# Designing a minibinder against LutR

The target is the HTH-type transcriptional regulator LutR.

Target sequence: MPAQLVSIEVAPDLVDQVHRVLLGAISSGALAPGERITQEDIAQRLSVSRQPVLQALRLLKKDGFVRDAPGRGVLVAPLEAEAMRKVYQVRGALDVLAARLAAEQRFRIDARLIERGRRAARGRNVEAMIDADVAFHQAIYEASGNPLIGQSAALHWRHLRRAMGAVLQAEPQRESLWDEHEAIAEAIAAGHVERAARLSEEHVSQASEALSERLSQQLASAASAASAASAASRSTPQTTPRKKGDKA

Starting binder sequence: DDFEERLRRMIEEMADRMDDYPELAERARRALEDEDSRRALVRAFYFFSPDFDPDRDFDLFILFLRFVLN

All structures and binding effects described here are predicted by computation, and none has been measured in a laboratory.

## Helices 3 and 4 of the binder

Trial 1 makes the substitution Arg43Gly in binder helix 3. The arginine hydrogen-bonds to the backbone of target Ser28 and Gly165 and rests against Ser28 and Gln169. Compared with the starting design, which is the first baseline, the binder carrying Arg43Gly shows a loss of predicted affinity. Glycine only grazes target Ser28 and Glu127. Losing the hydrogen bonds probably matters, and glycine may also loosen the helix. Arg43 stays.

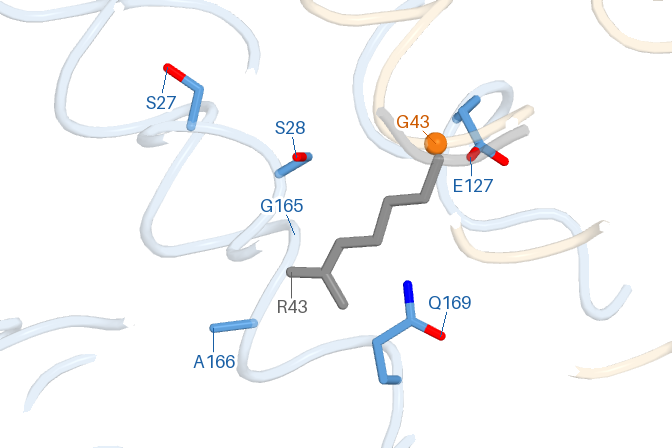
Arg43Gly near target Ser28, Gly165 and Gln169, with the old side chain in gray, the new residue in orange and the target's residues in blue. Dashes in these pictures mark polar contacts in a single prediction; some don't hold up in repeat predictions, and the text doesn't count them.

Trial 2 tests Phe64Met in helix 4, where the phenylalanine lightly brushes target Val21. With this substitution, predicted binding goes down. Methionine meets Val21 just as lightly. Binder Arg66 and Asn70 pick up contacts, but binder Tyr46 loses its hydrogen bond to target Arg161, and binder Phe47 and Phe67 ease away from target Arg161 and Leu22, respectively. The ring at position 64, which is retained, may help to position other interface residues.

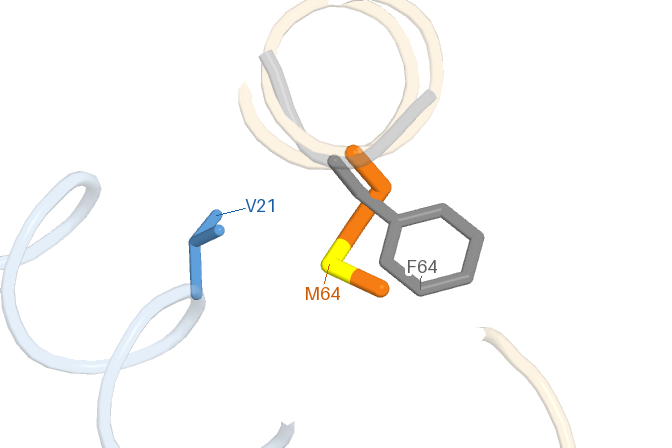
Phe64Met beside target Val21.

Trial 3 introduces Leu60Val in helix 4, replacing a leucine that lies against target Gln17 and Arg20. The substitution is worth a look because it improves modelled binding. Valine keeps the contact with Gln17, while target Arg20 forms a salt bridge with binder Asp57. A shorter nonpolar side chain plausibly leaves the arginine room to reach that partner. Leu60Val is carried into the baseline.

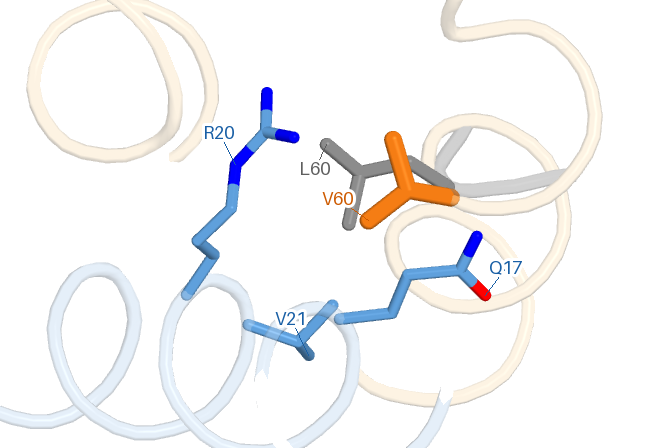
Leu60Val with target Gln17, Arg20 and Val21.

Trial 4 makes Arg66Lys in helix 4, where the arginine skims target Arg45, Leu46 and Ser47. Built from the baseline, this variant is predicted to be neither stronger nor weaker. Lysine makes the same glancing contacts, so one long, positive side chain seems to serve as well as the other. The baseline keeps Arg66.

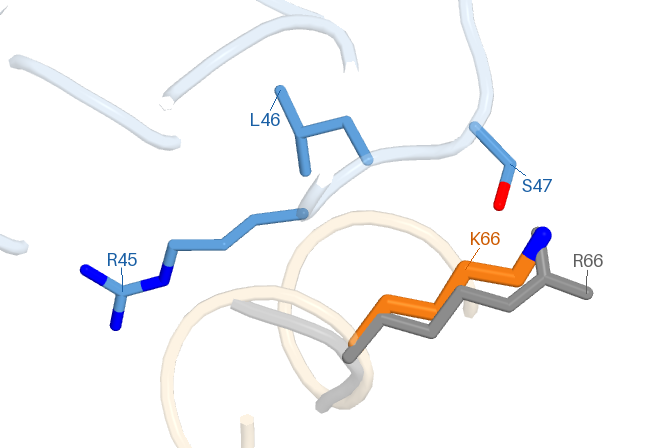
Arg66Lys alongside target Arg45, Leu46 and Ser47.

Trial 5 tests Phe67Ile in helix 4. The phenylalanine sits in a largely hydrophobic patch formed by target Val21, Leu22, Ala25, Leu31, Ile42, Arg45 and Leu46, and its backbone hydrogen-bonds to Arg45. Between Phe67Ile and the baseline, the computed advantage goes to the variant. Isoleucine keeps the hydrogen bond and the packing with Val21, Leu22, Arg45 and Leu46, and binder Val68 now reaches target Ala30. Although isoleucine covers less of the patch, its smaller bulk may let the helix settle more comfortably. Phe67Ile joins the baseline.

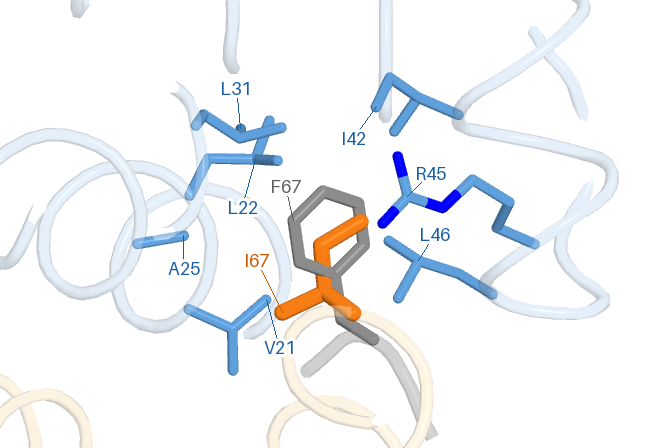
Phe67Ile among target Val21, Leu22, Ala25, Leu31, Ile42, Arg45 and Leu46.

## Around target Arg20 and Asp131

Trial 6 introduces Phe48Leu in binder helix 3, where the ring leans on target Val21. Relative to the baseline, the binder carrying Phe48Leu shows a gain in predicted affinity. Leucine lies against target Arg20 instead and hydrogen-bonds to it through its own backbone. Binder Phe64 takes over the contact with Val21, and binder Asp1 and Phe3 meet target Asn125 and Glu127, respectively. Removing the ring apparently allows a closer fit in several places. Phe48Leu is carried forward.

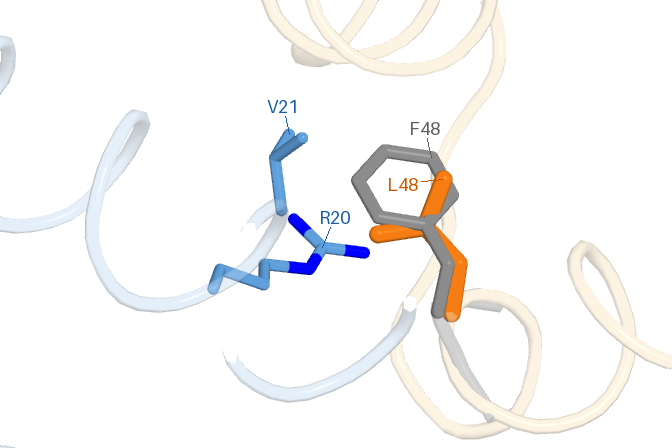
Phe48Leu next to target Arg20 and Val21.

Trial 7 makes Val60Asp. In the current baseline, this valine rests against both Gln17 and Arg20 of the target. With aspartate in its place, predicted binding drops sharply. The new side chain does form a hydrogen bond to Gln17 and a salt bridge with Arg20, but binder Leu48 loses its packing against Arg20, and binder Asp1 and Phe3 lose contacts too. The polar bonds probably fail to repay the cost of stripping water from a carboxylate, and nearby binder Asp57 may repel the added charge. Val60 stays.

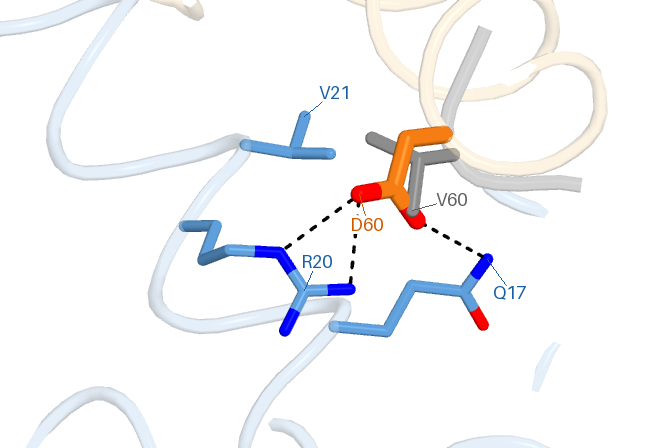
Val60Asp with target Gln17, Arg20 and Val21.

Trial 8 tests Tyr46His in helix 3. The tyrosine lies against target Glu127, Asp131 and Arg161 and hydrogen-bonds to the latter two. This substitution deserves attention because it impairs modelled binding. Histidine keeps the interactions with Glu127 and Asp131 but no longer engages Arg161. It is probably too short to link the acidic and basic residues as tyrosine does, with a hydroxyl that can both donate and accept hydrogen bonds. Tyr46 is retained.

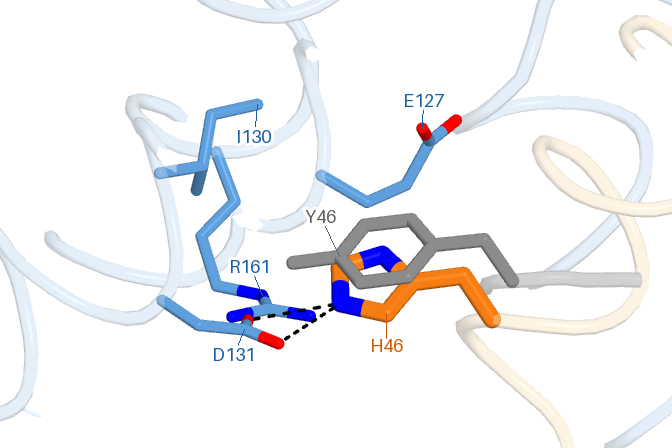
Tyr46His facing target Glu127, Ile130, Asp131 and Arg161.

## The binder's body and C-terminal edge

Trial 9 introduces Met14Ile in helix 1, at a residue with no lasting contact with the target. Made from the baseline, the variant is predicted to be the weaker binder. Isoleucine also stays clear of the target. Binder Arg66 gains a contact with target Arg45, while binder Asp1 and Phe64 lose theirs with target Asn125 and Val21. These shifts offer no clear explanation, though a branched side chain might disturb the binder's own packing. Met14 stays.

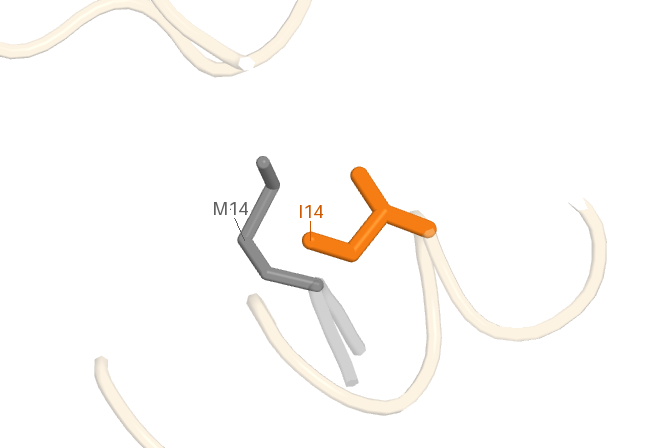
Met14Ile, with the old binder laid onto the new pose and no target residue close enough to draw.

Trial 10 makes Asn70Met at the binder's C terminus, where the asparagine hydrogen-bonds to target Arg45. Between Asn70Met and the baseline, the predicted advantage lies with the baseline. Methionine only brushes Arg45. Binder Ile67 gains a contact with target Ala25, but binder Asp1, Phe64 and Val68 lose contacts. A polar group able to accept a hydrogen bond likely suits the arginine better than a greasy one, and Asn70 is kept.

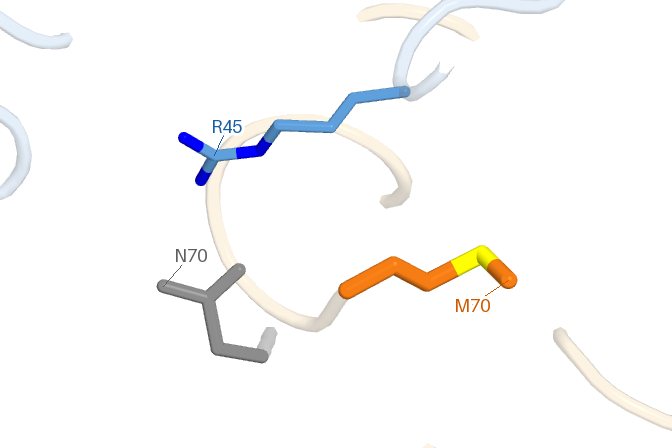
Asn70Met beside target Arg45.

Trial 11 tests Ser37Leu in helix 3, where the serine does not consistently reach the target. In comparison to the baseline, the binder carrying Ser37Leu shows essentially no change in computed affinity. Leucine finds no partner on the target either, which probably explains the tolerance, although binder Phe64 and Val68 slip away from target Val21 and Ala30. The substitution is not adopted.

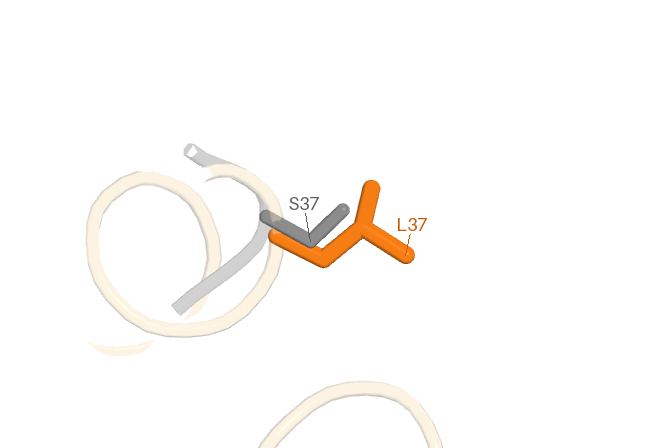
Ser37Leu, with no target residue near enough to show.

## The target's Gly24 patch and the binder's N terminus

Trial 12 introduces Phe47Pro in helix 3. The ring spans target Gly24, Ser27 and Ser28 as well as Arg161 and Arg162. With proline here, predicted binding stays about where it is. Proline holds on to Gly24, Ser27 and Ser28 but gives up the arginines. Binder Tyr46 loses its packing with target Arg161 and gains a hydrogen bond to the backbone of target Glu127. Proline often disrupts helices, but its compact ring may cover the part of this surface that matters most. The baseline keeps Phe47.

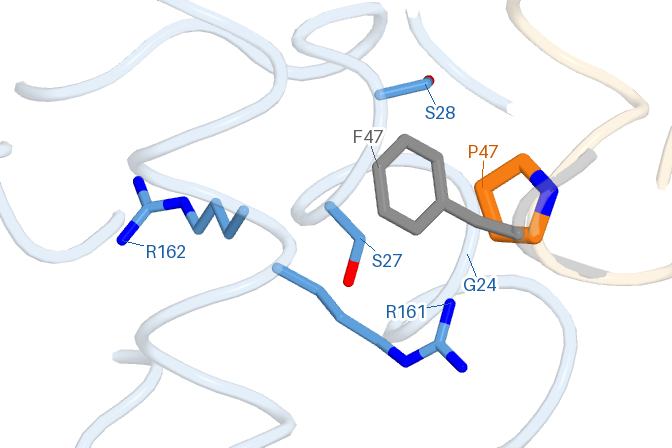
Phe47Pro with target Gly24, Ser27, Ser28, Arg161 and Arg162.

Trial 13 makes Asp1Leu at the binder's N terminus, where the aspartate touches target Asn125. The substitution is of interest because it hardly moves modelled binding. Leucine has no persistent contact with the target, which suggests that the Asp1 contact contributes little and that its loss is a poor explanation for the outcomes of other trials. Asp1 remains.

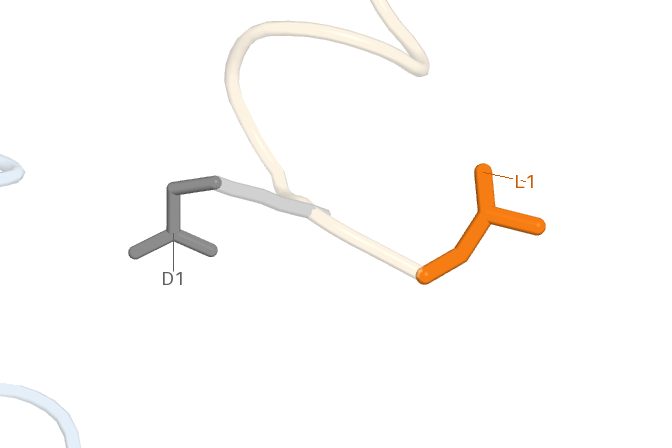
Asp1Leu, with the old binder superimposed on the new pose and no target residue within drawing range.

Trial 14 tests Phe47Leu, replacing the ring that stretches from target Gly24, Ser27 and Ser28 to Arg161 and Arg162. Built from the baseline, this variant is predicted to be by far the weaker binder. Leucine touches Ser27, Ser28 and Arg161 but loses Gly24 and Arg162. Binder Tyr46 also rearranges, trading its hydrogen bond with target Asp131 for one to that residue's backbone. Since proline does without Arg162, the missing contact with Gly24 or the disturbance of Tyr46 is the likelier cause. Phe47 stays.

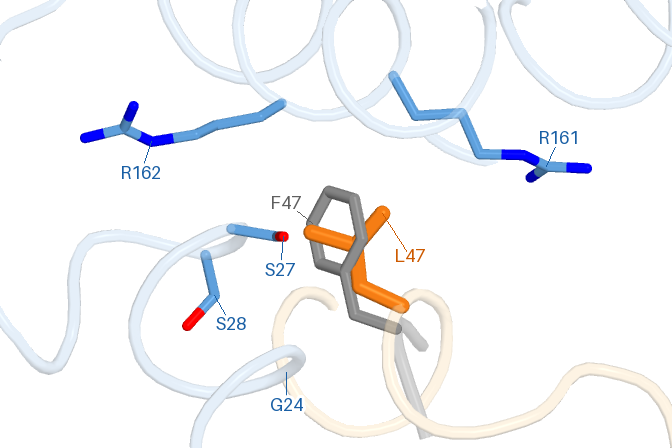
Phe47Leu near target Gly24, Ser27, Ser28, Arg161 and Arg162.

Trial 15 introduces Phe47Val, again replacing the ring that covers the target's Gly24 patch and the two arginines. Between Phe47Val and the baseline, a large computed advantage goes to the baseline. Valine merely grazes target Gly24, Ser27, Ser28 and Glu127, and the binder shifts on the target. Binder Arg43 gains contacts with target Glu127 and Gly165, while binder Phe3 and Ile67 lose theirs with Glu127 and Leu22, respectively. Taken together, the variants suggest that hydrophobicity alone is insufficient, and that the side chain must fit closely over the space that Gly24 leaves open. Phe47 is retained.

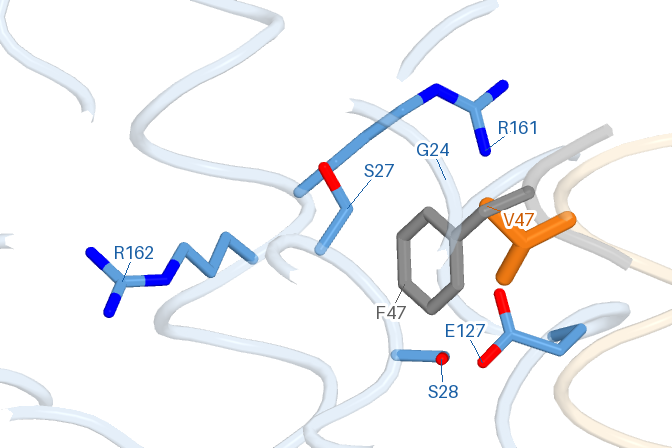
Phe47Val with target Gly24, Ser27, Ser28, Glu127, Arg161 and Arg162.

## The rim near target Arg20 and Gln169

Trial 16 makes Phe52Tyr in a binder loop, where the ring just reaches target Arg20. With the added hydroxyl, predicted binding goes down. Tyrosine touches Arg20 just as faintly. Binder Ile67 gains a contact with target Ile42, but binder Leu48 and Phe64 lose their packing with target Arg20 and Val21. The contacts of position 52 itself do not explain the result, so the effect may pass through its neighbours. Phe52 stays.

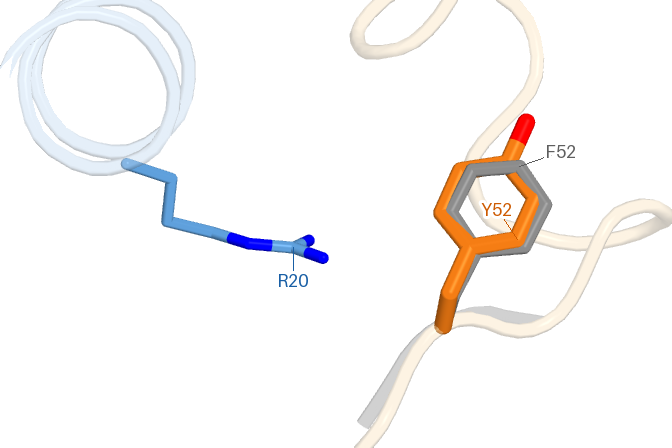
Phe52Tyr beside target Arg20.

Trial 17 tests Arg39Ser in helix 3, where the arginine makes a glancing contact with target Gln169. Compared with the baseline, the binder carrying Arg39Ser shows a loss of expected affinity. Serine makes no stable contact with the target, and little else changes at the interface. Serine's lower helix propensity or the loss of a positive charge could be responsible, but the contacts leave the question open. Arg39 is kept.

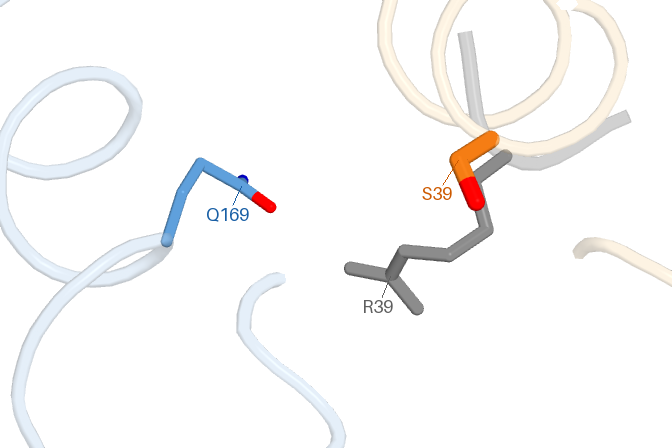
Arg39Ser near target Gln169.

## The whole interface

The best design carries Leu60Val, Phe67Ile and Phe48Leu. It is predicted to bind far better than the starting design, and its interface is modelled with confidence.

Final binder sequence: DDFEERLRRMIEEMADRMDDYPELAERARRALEDEDSRRALVRAFYFLSPDFDPDRDFDVFILFLRIVLN

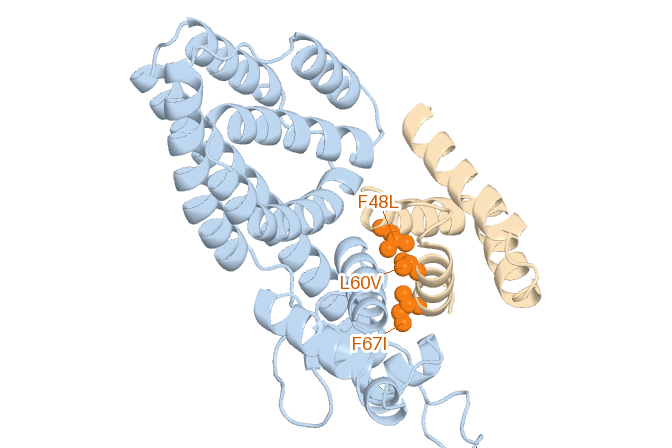
The final complex, with the target in pale blue, the binder in pale orange and the side chains that differ from the start as orange spheres.

Along the target surface formed by Gln17, Arg20, Val21, Leu22, Arg45 and Leu46, the predictions favor aliphatic side chains of moderate size: leucine at binder position 48, valine at 60 and isoleucine at 67. Each is smaller than the residue it replaces, and each substitution brings new contacts elsewhere. Polar partners flank this patch, with binder Asp57 paired to target Arg20 and binder Asn70 to target Arg45. Aspartate at binder position 60 is strongly disfavored despite its salt bridge.

On binder helix 3, the predictions favor a tyrosine at position 46 to link target Asp131 and Arg161. Position 47 appears to need close contact with target Gly24, which phenylalanine or proline supplies, whereas leucine and valine carry large predicted penalties. Arginine is preferred to glycine at position 43 and to serine at 39.

The modelled binder tolerates leucine at positions 1 and 37 and lysine at 66. Sparse contact with the target does not make a position free to change, however, since the predictions also favor keeping binder Met14, Phe52 and Phe64 over the replacements tried.